Substitutions in a nanobody against a Dyadobacter DUF4377 protein

The starting design was a nanobody (VHH) that sat with all three CDR loops against a largely loop-built surface of its target, a DUF4377 domain-containing protein from Dyadobacter. All structures and binding effects described here were predicted by computer, and none was measured.

Target sequence: MIRNFSFYLLLLAVGLFTSCDDKVDVRSKTFCVQVEYVREYHCTSSEPVHVVEFLSPNSLATKITHINASVAKYQAAMLDLPDSVLVTGKNFYMQFHRDANREKKAALGYCTMEYLPVNILVCEAISKSCL

Starting nanobody: EVQLVESGGGLVQPGGSLRLSCAASGFTFSKFPISWVRQAPGKGLEWVATISSRSDHTDYVDSVKGRFTISRDNAKKSLYLQMNSLRAEDTAVYYCAKNGYDPSSGPKLYRGQGTLVTVSS

Computed backbone of the complex, before any changes:
């Protein structure tokens, strides 16, 4: 009976390369929030960015007030959001941090849409809860 | 370098249909939203429609809702606009467009040369 350590290592390596799950960044504070996936960000520059809605008010998100809306929405555009959560309406918890250089570069994109730009933040990890 | 090439414009009577195409190259087409914009004679640029990278979300300017359909084929790196029930006010040069940034000139809307659509009786 052949145990394939190469196959096992390949499976572990694929799991270890999930960008949001494995990053540790001691350079900036890590936050955790519950969010819902909304859409791709329209004011993109060089990196794909995706809009999430925060399920509770948050000062790092952009407050959006629509006419005829009873409650403001809070949205941000996330760098490094993993493909596994890019489903409209999907709820998840994420850890995120600030990266002033990446946020600034991503925010330089042209806006051709009538949508307002929102704050850009960096996804660090996806989880089932915030502790 | 980002390249976008539009085609399929022409002369059509009111109530008619056209299908526009856009061939894209020089970027990872499947990772970005892409739009149609238009410019009527003597007017500024108007956004028409946008489609998400995965085709799971589309958005339209109110004046074309129910008449125009945006679509994409990521394998062919192509964008399309099906235009039905055309009106005189739809007369414009149509461009496919990608938002971006050029380090030397700043925020930039990448677009091609455009394709002319004329709706006239």
């Amino acid at each position: 009976m052949i145990r394939n350590f190469s196959f096992y290592l390949l499976l572990l390596a694929v799991g270890l390369f999930t960008s949001c799950d494995d990053k540790v960044d001691v350079r900036s504070k890590t936050f955790c929030v519950q969010v819902e996936y909304v859409r791709e960000y329209h004011c993109t520059s060089s990196e794909p960015v995706h809009v999430v809605e925060f399920l509770s008010p948050n000062s790092l998100a952009t407050k959006i007030t629509h006419i005829n809306a009873s409650v403001a929405k809070y949205q941000a555009a996330m760098l490094d959001l993993p493909d596994s959560v890019l489903v409209t309406g999907k709820n998840f918890y994420m850890q995120f941090h600030r990266d002033a250089n990446r946020e600034k570069k991503a925010a330089l994109g042209y806006c051709t849409m009538e949508y307002l730009p929102v704050n850009i933040l960096v996804c660090e990890a996806i989880s089932k809860s915030c502790l | 370098e980002v390249q976008l090439v539009e085609s399929g414009g022409g002369l059509v009577q009111p109530g008619g249909s056209l299908r526009l195409s856009c061939a894209a190259s020089g970027f990872t087409f499947s990772k970005f939203p892409i739009s149609w914009v238009r410019q009527a004679p003597g007017k500024g640029l108007e956004w028409v429609a946008t489609i998400s990278s995965r085709s799971d979300h589309t958005d339209y300017v109110d004046s074309v809702k129910g008449r125009f359909t945006i679509s994409r084929d990521n394998a062919k790196k192509s964008l399309y606009l099906q235009m039905n029930s055309l009106r005189a006010e739809d007369t414009a040069v149509y461009y496919c467009a990608k938002n971006g940034y050029d380090p030397s000139s700043g925020p930039k809307l990448y677009r091609g040369q455009g394709t002319l659509v004329t709706v006239s009786s």

Residues are numbered sequentially along each chain, not by an antibody scheme. In the nanobody's CDR1, Lys31 formed a salt bridge with target Asp83, and Phe32 lay against target Ser46, Glu47 and Pro48. In CDR2, Ser53 hydrogen-bonded to target Glu40. From CDR3, Asn99 and Leu109 rested on target Tyr110, while framework residue Trp47 met target Met113. This design was the first lead, and each variant was built on and compared with the current lead.

The first variant, S52N+S53Y in CDR2, was predicted to bind worse. Ser52 had only grazed target Glu40, but Ser53 had hydrogen-bonded to it through both backbone and side chain. The variant had no reliable placement on the target. A tyrosine probably cannot put its hydroxyl where a short serine does, although the asparagine may also have contributed.

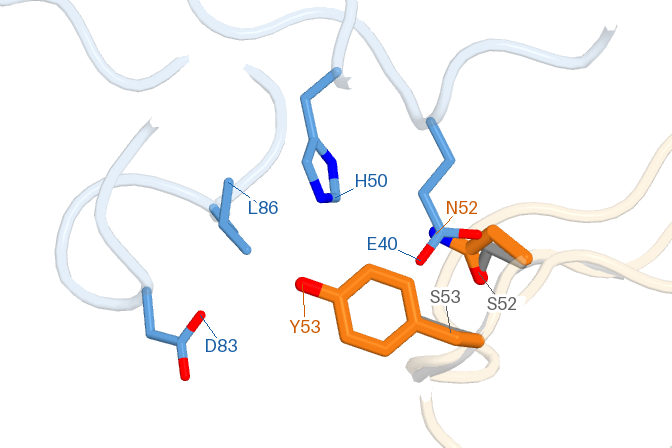
S52N+S53Y laid onto the lead's pose near target Glu40, His50, Asp83 and Leu86, with old side chains in gray, new ones in orange and target residues in blue. The close-ups each come from a single predicted structure, whose polar contacts are dashed; only those that persist from model to model count as bonds in the text.

Next door in CDR2, R54Y had a negative predicted effect. Arg54 had leaned on target Leu86, and with tyrosine there the model could not settle on a binding mode. Arginine's flexible chain may fit against a leucine in a way that a rigid ring cannot.

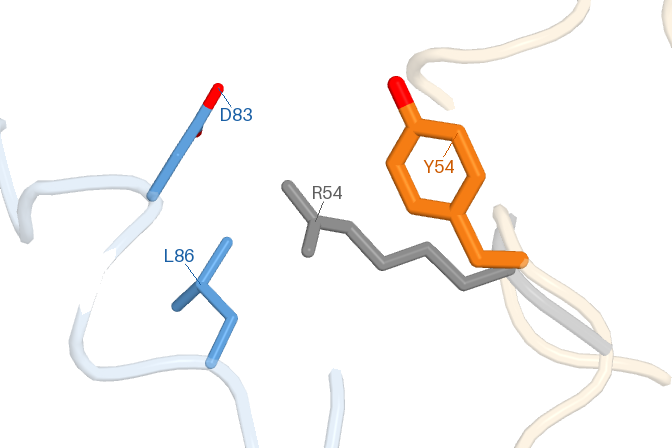
R54Y laid onto the lead's pose, with target Asp83 and Leu86.

With S55G+H57Y, also in CDR2, the modelled interface deteriorated. Neither Ser55 nor His57 had touched the target consistently, so lost contacts do not explain why the variant's position became uncertain. Extra flexibility from glycine and extra bulk from tyrosine are both possible causes.

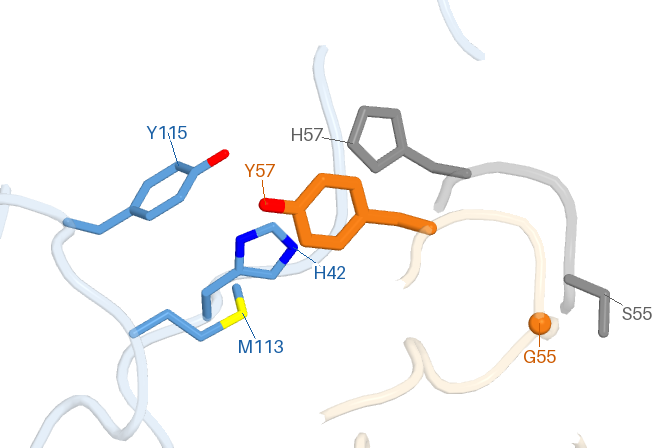
S55G+H57Y with target His42, Met113 and Tyr115.

H57Q on its own was predicted to be harmless, with no clear gain. Where the histidine had made no lasting contact, Gln57 hydrogen-bonded to the backbone of target Val38 and lay against target Arg39. An amide is a natural partner for exposed backbone, but these contacts did not translate into an advantage, and the starting design remained the current lead.

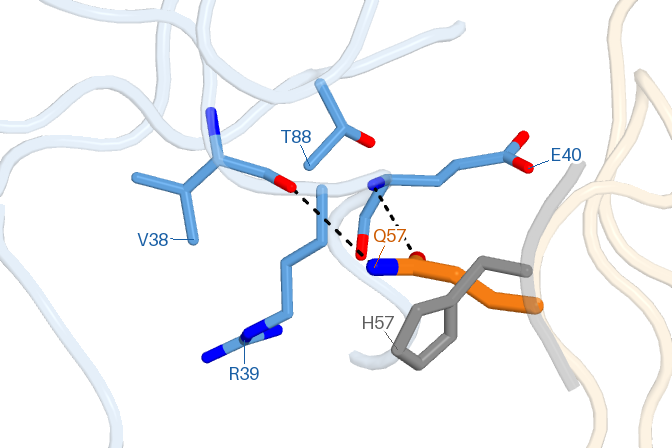
H57Q with target Val38, Arg39, Glu40 and Thr88.

In CDR3, P103E+S105T had a roughly neutral predicted effect. Pro103 had no stable partner, whereas Glu103 formed a salt bridge with target Lys105. Nanobody position 105 made no consistent contact as either serine or threonine. Elsewhere, Lys31 picked up packing against target Pro48, and His57 against target His42. The contacts do not explain why these additions brought no benefit, and the variant was not adopted.

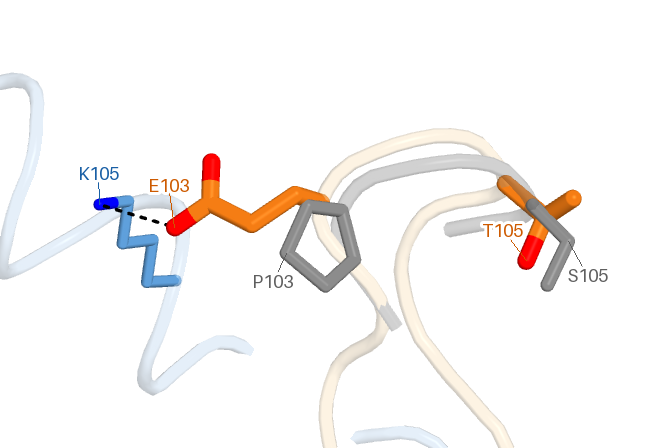
P103E+S105T near target Lys105, with the old binder laid onto the new pose.

F32T+Y101S, spanning CDR1 and CDR3, was predicted to be harmful. Phe32 had covered the target loop from Ser46 to Pro48, and Tyr101 had rested on neighboring target Ser45. With both rings replaced by small polar groups, no convincing complex emerged. Loss of packing surface is a likely reason, though the share of each substitution is unknown.

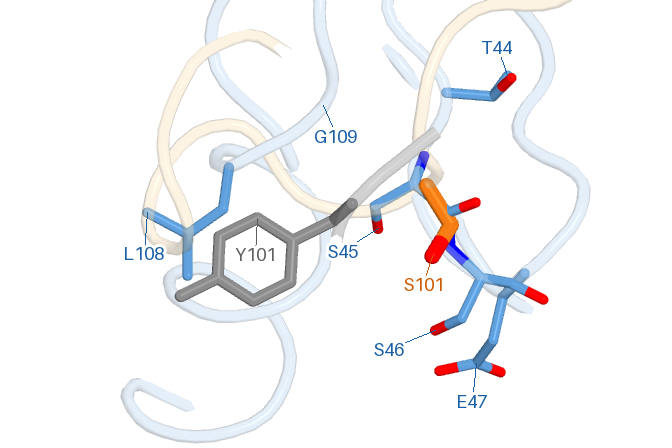
Y101S laid onto the lead's pose, with target Thr44 to Glu47, Leu108 and Gly109.

The predicted effect of S52G+N99R was negative. In CDR3, Asn99 had hydrogen-bonded to the backbones of target His42 and Tyr110 and packed against that tyrosine, while Ser52 in CDR2 only brushed target Glu40. The variant could not be placed with confidence. A long, charged arginine may be hard to accommodate where a neutral amide had been, but the glycine could have mattered too.

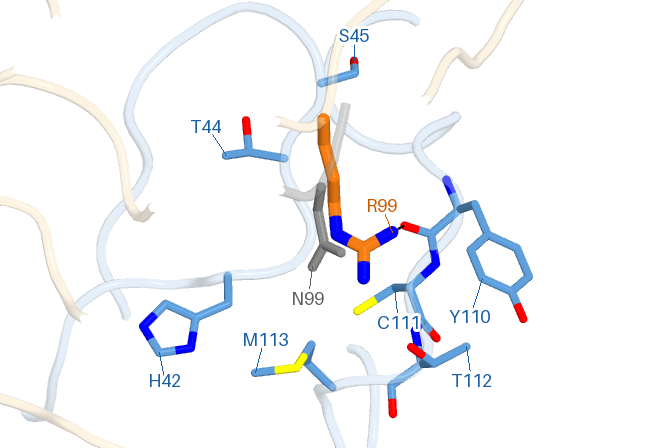
N99R with target His42, Thr44, Ser45 and Tyr110 to Met113.

H57Q+P103E was predicted to bind better. Positions that had lacked steady contacts now engaged the target: Gln57 in CDR2 hydrogen-bonded to the backbones of target Val38 and Glu40 and packed against target Arg39, and Glu103 in CDR3 paired with target Lys105. Neither H57Q alone nor P103E alongside S105T had helped, which suggests that holding both of these separate patches was more useful than holding either. This variant became the current lead, and both substitutions were carried forward.

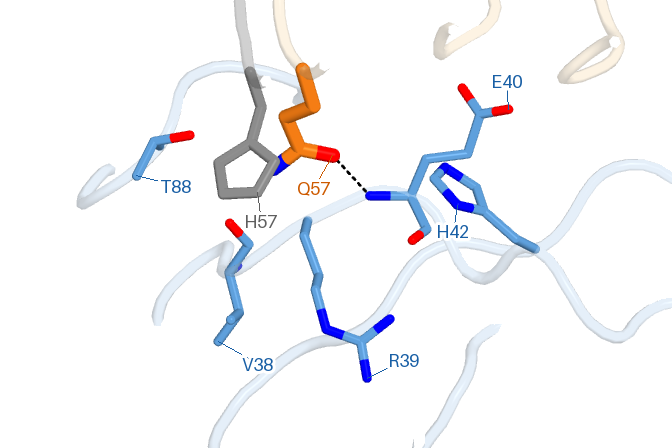
H57Q with target Val38, Arg39, Glu40, His42 and Thr88.

I34V in CDR1 left predicted binding about the same. Neither isoleucine nor the slightly smaller valine made a persistent contact with the target. Nanobody Asp59 came close to the like-charged target Glu114, with no evident net cost. The current lead kept its isoleucine.

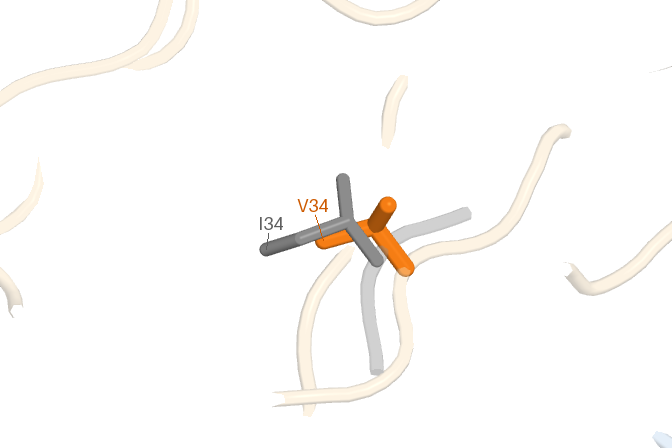
I34V, with no target residue close enough to be drawn.

The modelled interface deteriorated with G100Y in CDR3. Gly100 had formed a backbone-to-backbone hydrogen bond with target Ser45, and the tyrosine variant found no dependable binding position. Such a close approach of the main chains may rely on glycine's lack of a side chain or on the backbone angles it allows.

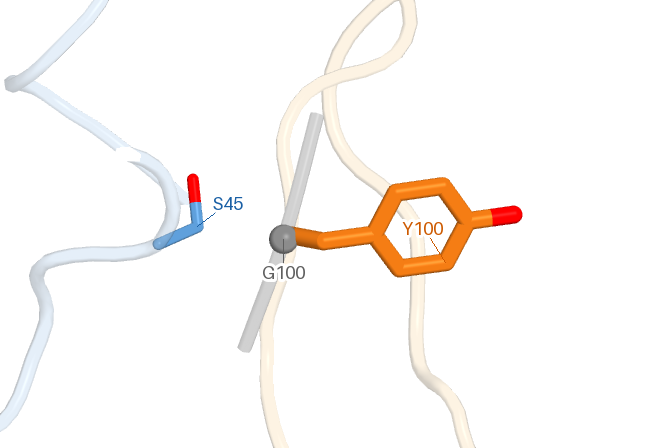
G100Y with target Ser45.

K31F+D59F was predicted to bind far worse. In the current lead, Lys31 of CDR1 only skimmed target Pro48, and Asp59 of CDR2 hydrogen-bonded to target Tyr115. Phenylalanine offers neither a charge nor a hydrogen-bonding side chain, which may be why no well-defined complex remained. This pair alone could not show which substitution mattered more.

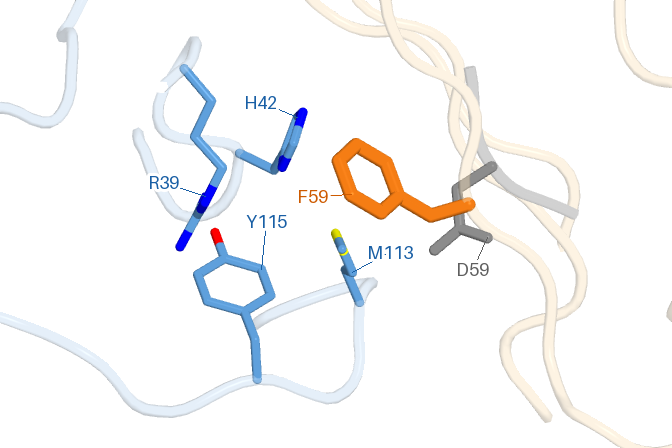
D59F with target Arg39, His42, Met113 and Tyr115.

For K31F+P33N, both in CDR1, the predicted effect was strongly negative. Lys31 had made only glancing contact with target Pro48, but Pro33 had nestled against target Glu40 and His42. The variant's placement was unresolved. Losing proline could have cost both packing and loop rigidity. K31F was common to this large setback and the previous one, but it was never tested alone.

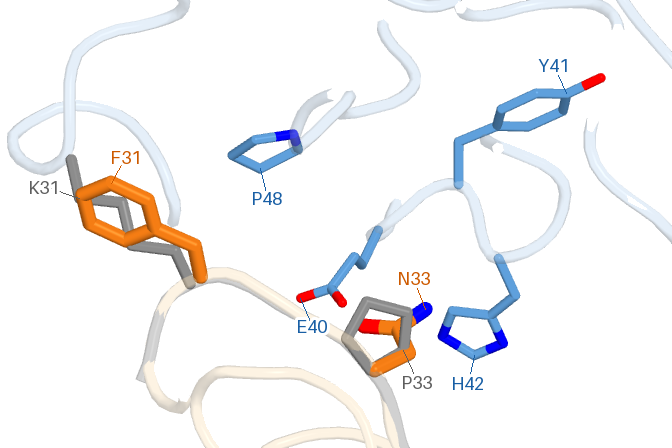
K31F+P33N laid onto the lead's pose, with target Glu40, Tyr41, His42 and Pro48.

S52N+L109S was predicted to be harmful. In the current lead, Ser52 of CDR2 sat against target Glu40 and Leu109 of CDR3 against target Tyr110. The variant gave no trustworthy pose. Serine would offer the tyrosine ring much less nonpolar surface than leucine did, and asparagine might crowd the glutamate, so either change could be responsible.

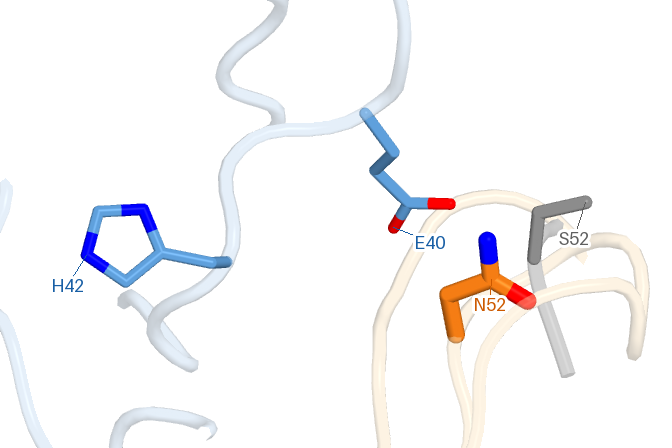
S52N with target Glu40 and His42.

F32Y+K108R was predicted to bind worse. Phe32 in CDR1 had packed against target Glu47 and Pro48, while Lys108 in CDR3 had scarcely reached target Tyr110. Although both substitutions were conservative, the model no longer located the nanobody with confidence. There may be little room for an added hydroxyl at position 32, but the contacts do not settle the cause.

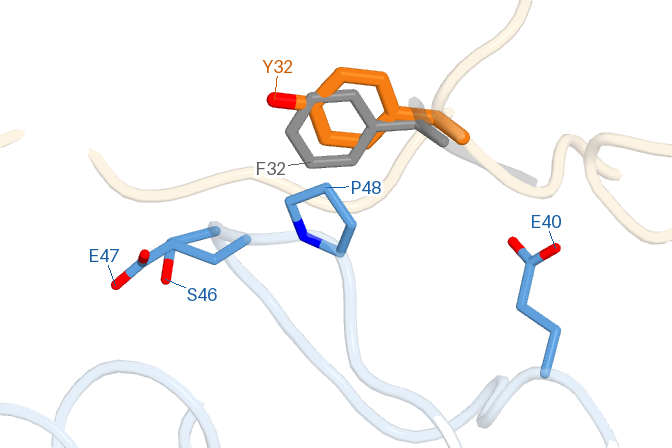
F32Y with target Glu40, Ser46, Glu47 and Pro48.

With P107F in CDR3, the modelled interface deteriorated sharply. Pro107 had rested against target Leu108, and the phenylalanine variant had no credible docked arrangement. A larger hydrophobic group can suit a leucine, but proline also restrains the backbone. Its compact shape, its hold on the loop, or both probably mattered here.

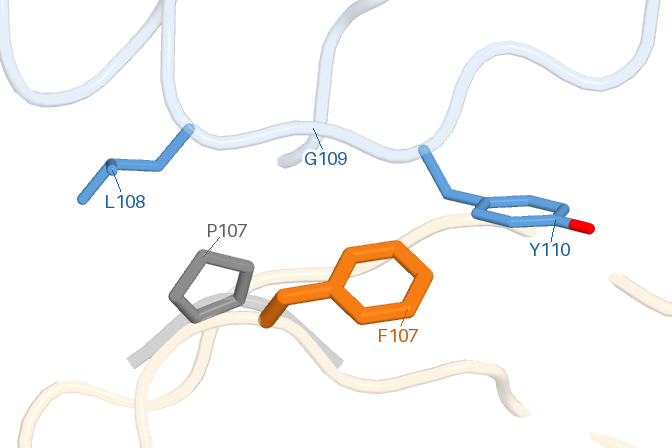
P107F with target Leu108, Gly109 and Tyr110.

N99Q in CDR3 was predicted to bind far better. Asn99 had hydrogen-bonded to the backbones of target His42 and Tyr110 and packed against target Gly109 and Tyr110. Gln99, longer by a methylene group, instead hydrogen-bonded to target Thr44 and lay against target Thr44, Ser45 and Gly109.

The nanobody also shifted on the target. Its Ser35 gained a hydrogen bond to target Tyr110, while its Pro33 lost contact with target Glu40 and His42, and its Thr50 with target His42. The longer neutral amide seems to have allowed a better overall seating, even at the price of some old contacts. N99Q joined H57Q and P103E in the current lead.

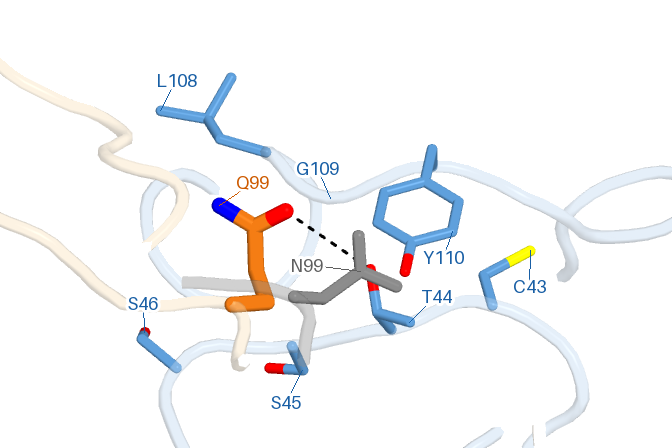
N99Q with target Cys43 to Ser46 and Leu108 to Tyr110.

D59Y in CDR2 had a strongly negative predicted effect. In the shifted pose, Asp59 had hydrogen-bonded to target Thr112 and packed against target Met113. With tyrosine, no clear binding mode survived. This single substitution agreed with the earlier pair containing D59F, suggesting that the site suits a short polar side chain and has little tolerance for an aromatic ring.

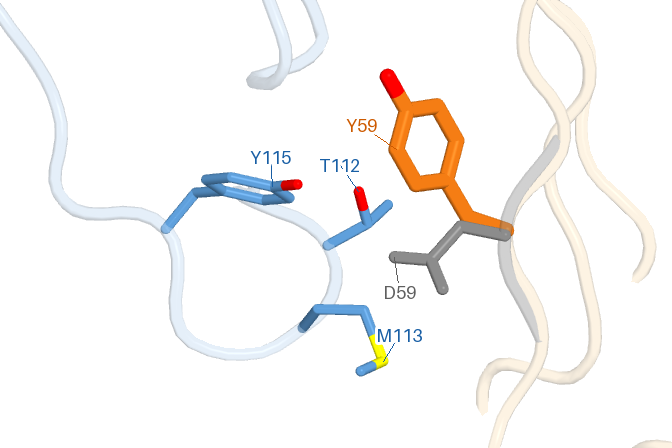
D59Y laid onto the lead's pose, with target Thr112, Met113 and Tyr115.

The best design overall was H57Q+N99Q+P103E. It was predicted to bind far better than the starting nanobody, although confidence in its modelled interface was only moderate.

Final nanobody: EVQLVESGGGLVQPGGSLRLSCAASGFTFSKFPISWVRQAPGKGLEWVATISSRSDQTDYVDSVKGRFTISRDNAKKSLYLQMNSLRAEDTAVYYCAKQGYDESSGPKLYRGQGTLVTVSS

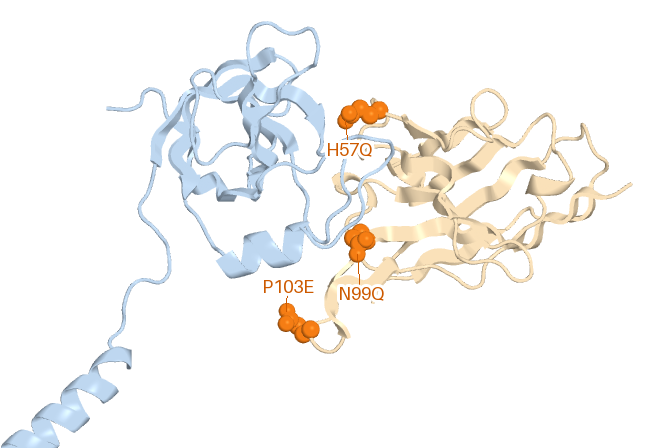
The whole final complex, with the target in pale blue, the nanobody in pale orange and side chains that differ from the start as orange spheres.

Against this target, the predictions favored polar side chains with suitable reach. The clearest case was glutamine at nanobody position 99, meeting target Thr44, Ser45 and Gly109. They also favored, as a pair, glutamine at 57 for the target backbone around Glu40 and glutamate at 103 for target Lys105.

Around these, the predictions favored keeping aspartate at nanobody position 59 for target Thr112, arginine at 54 for target Leu86, glycine at 100, and proline at 107 for target Leu108. With less certainty, since they were changed only in pairs, they favored small serines at 52 and 53 beside target Glu40, lysine at 31 for target Asp83, and phenylalanine at 32 over target Glu47 and Pro48. Nanobody Tyr101 supplied packing against target Lys105 and Leu108, while nanobody Ser35 and Trp47, neither of them varied, held target Tyr110.

The main thing to avoid was new aromatic bulk in the binding loops. Every variant that introduced a phenylalanine or tyrosine was predicted to bind worse, and at positions 54, 59, 100 and 107 that substitution alone was enough.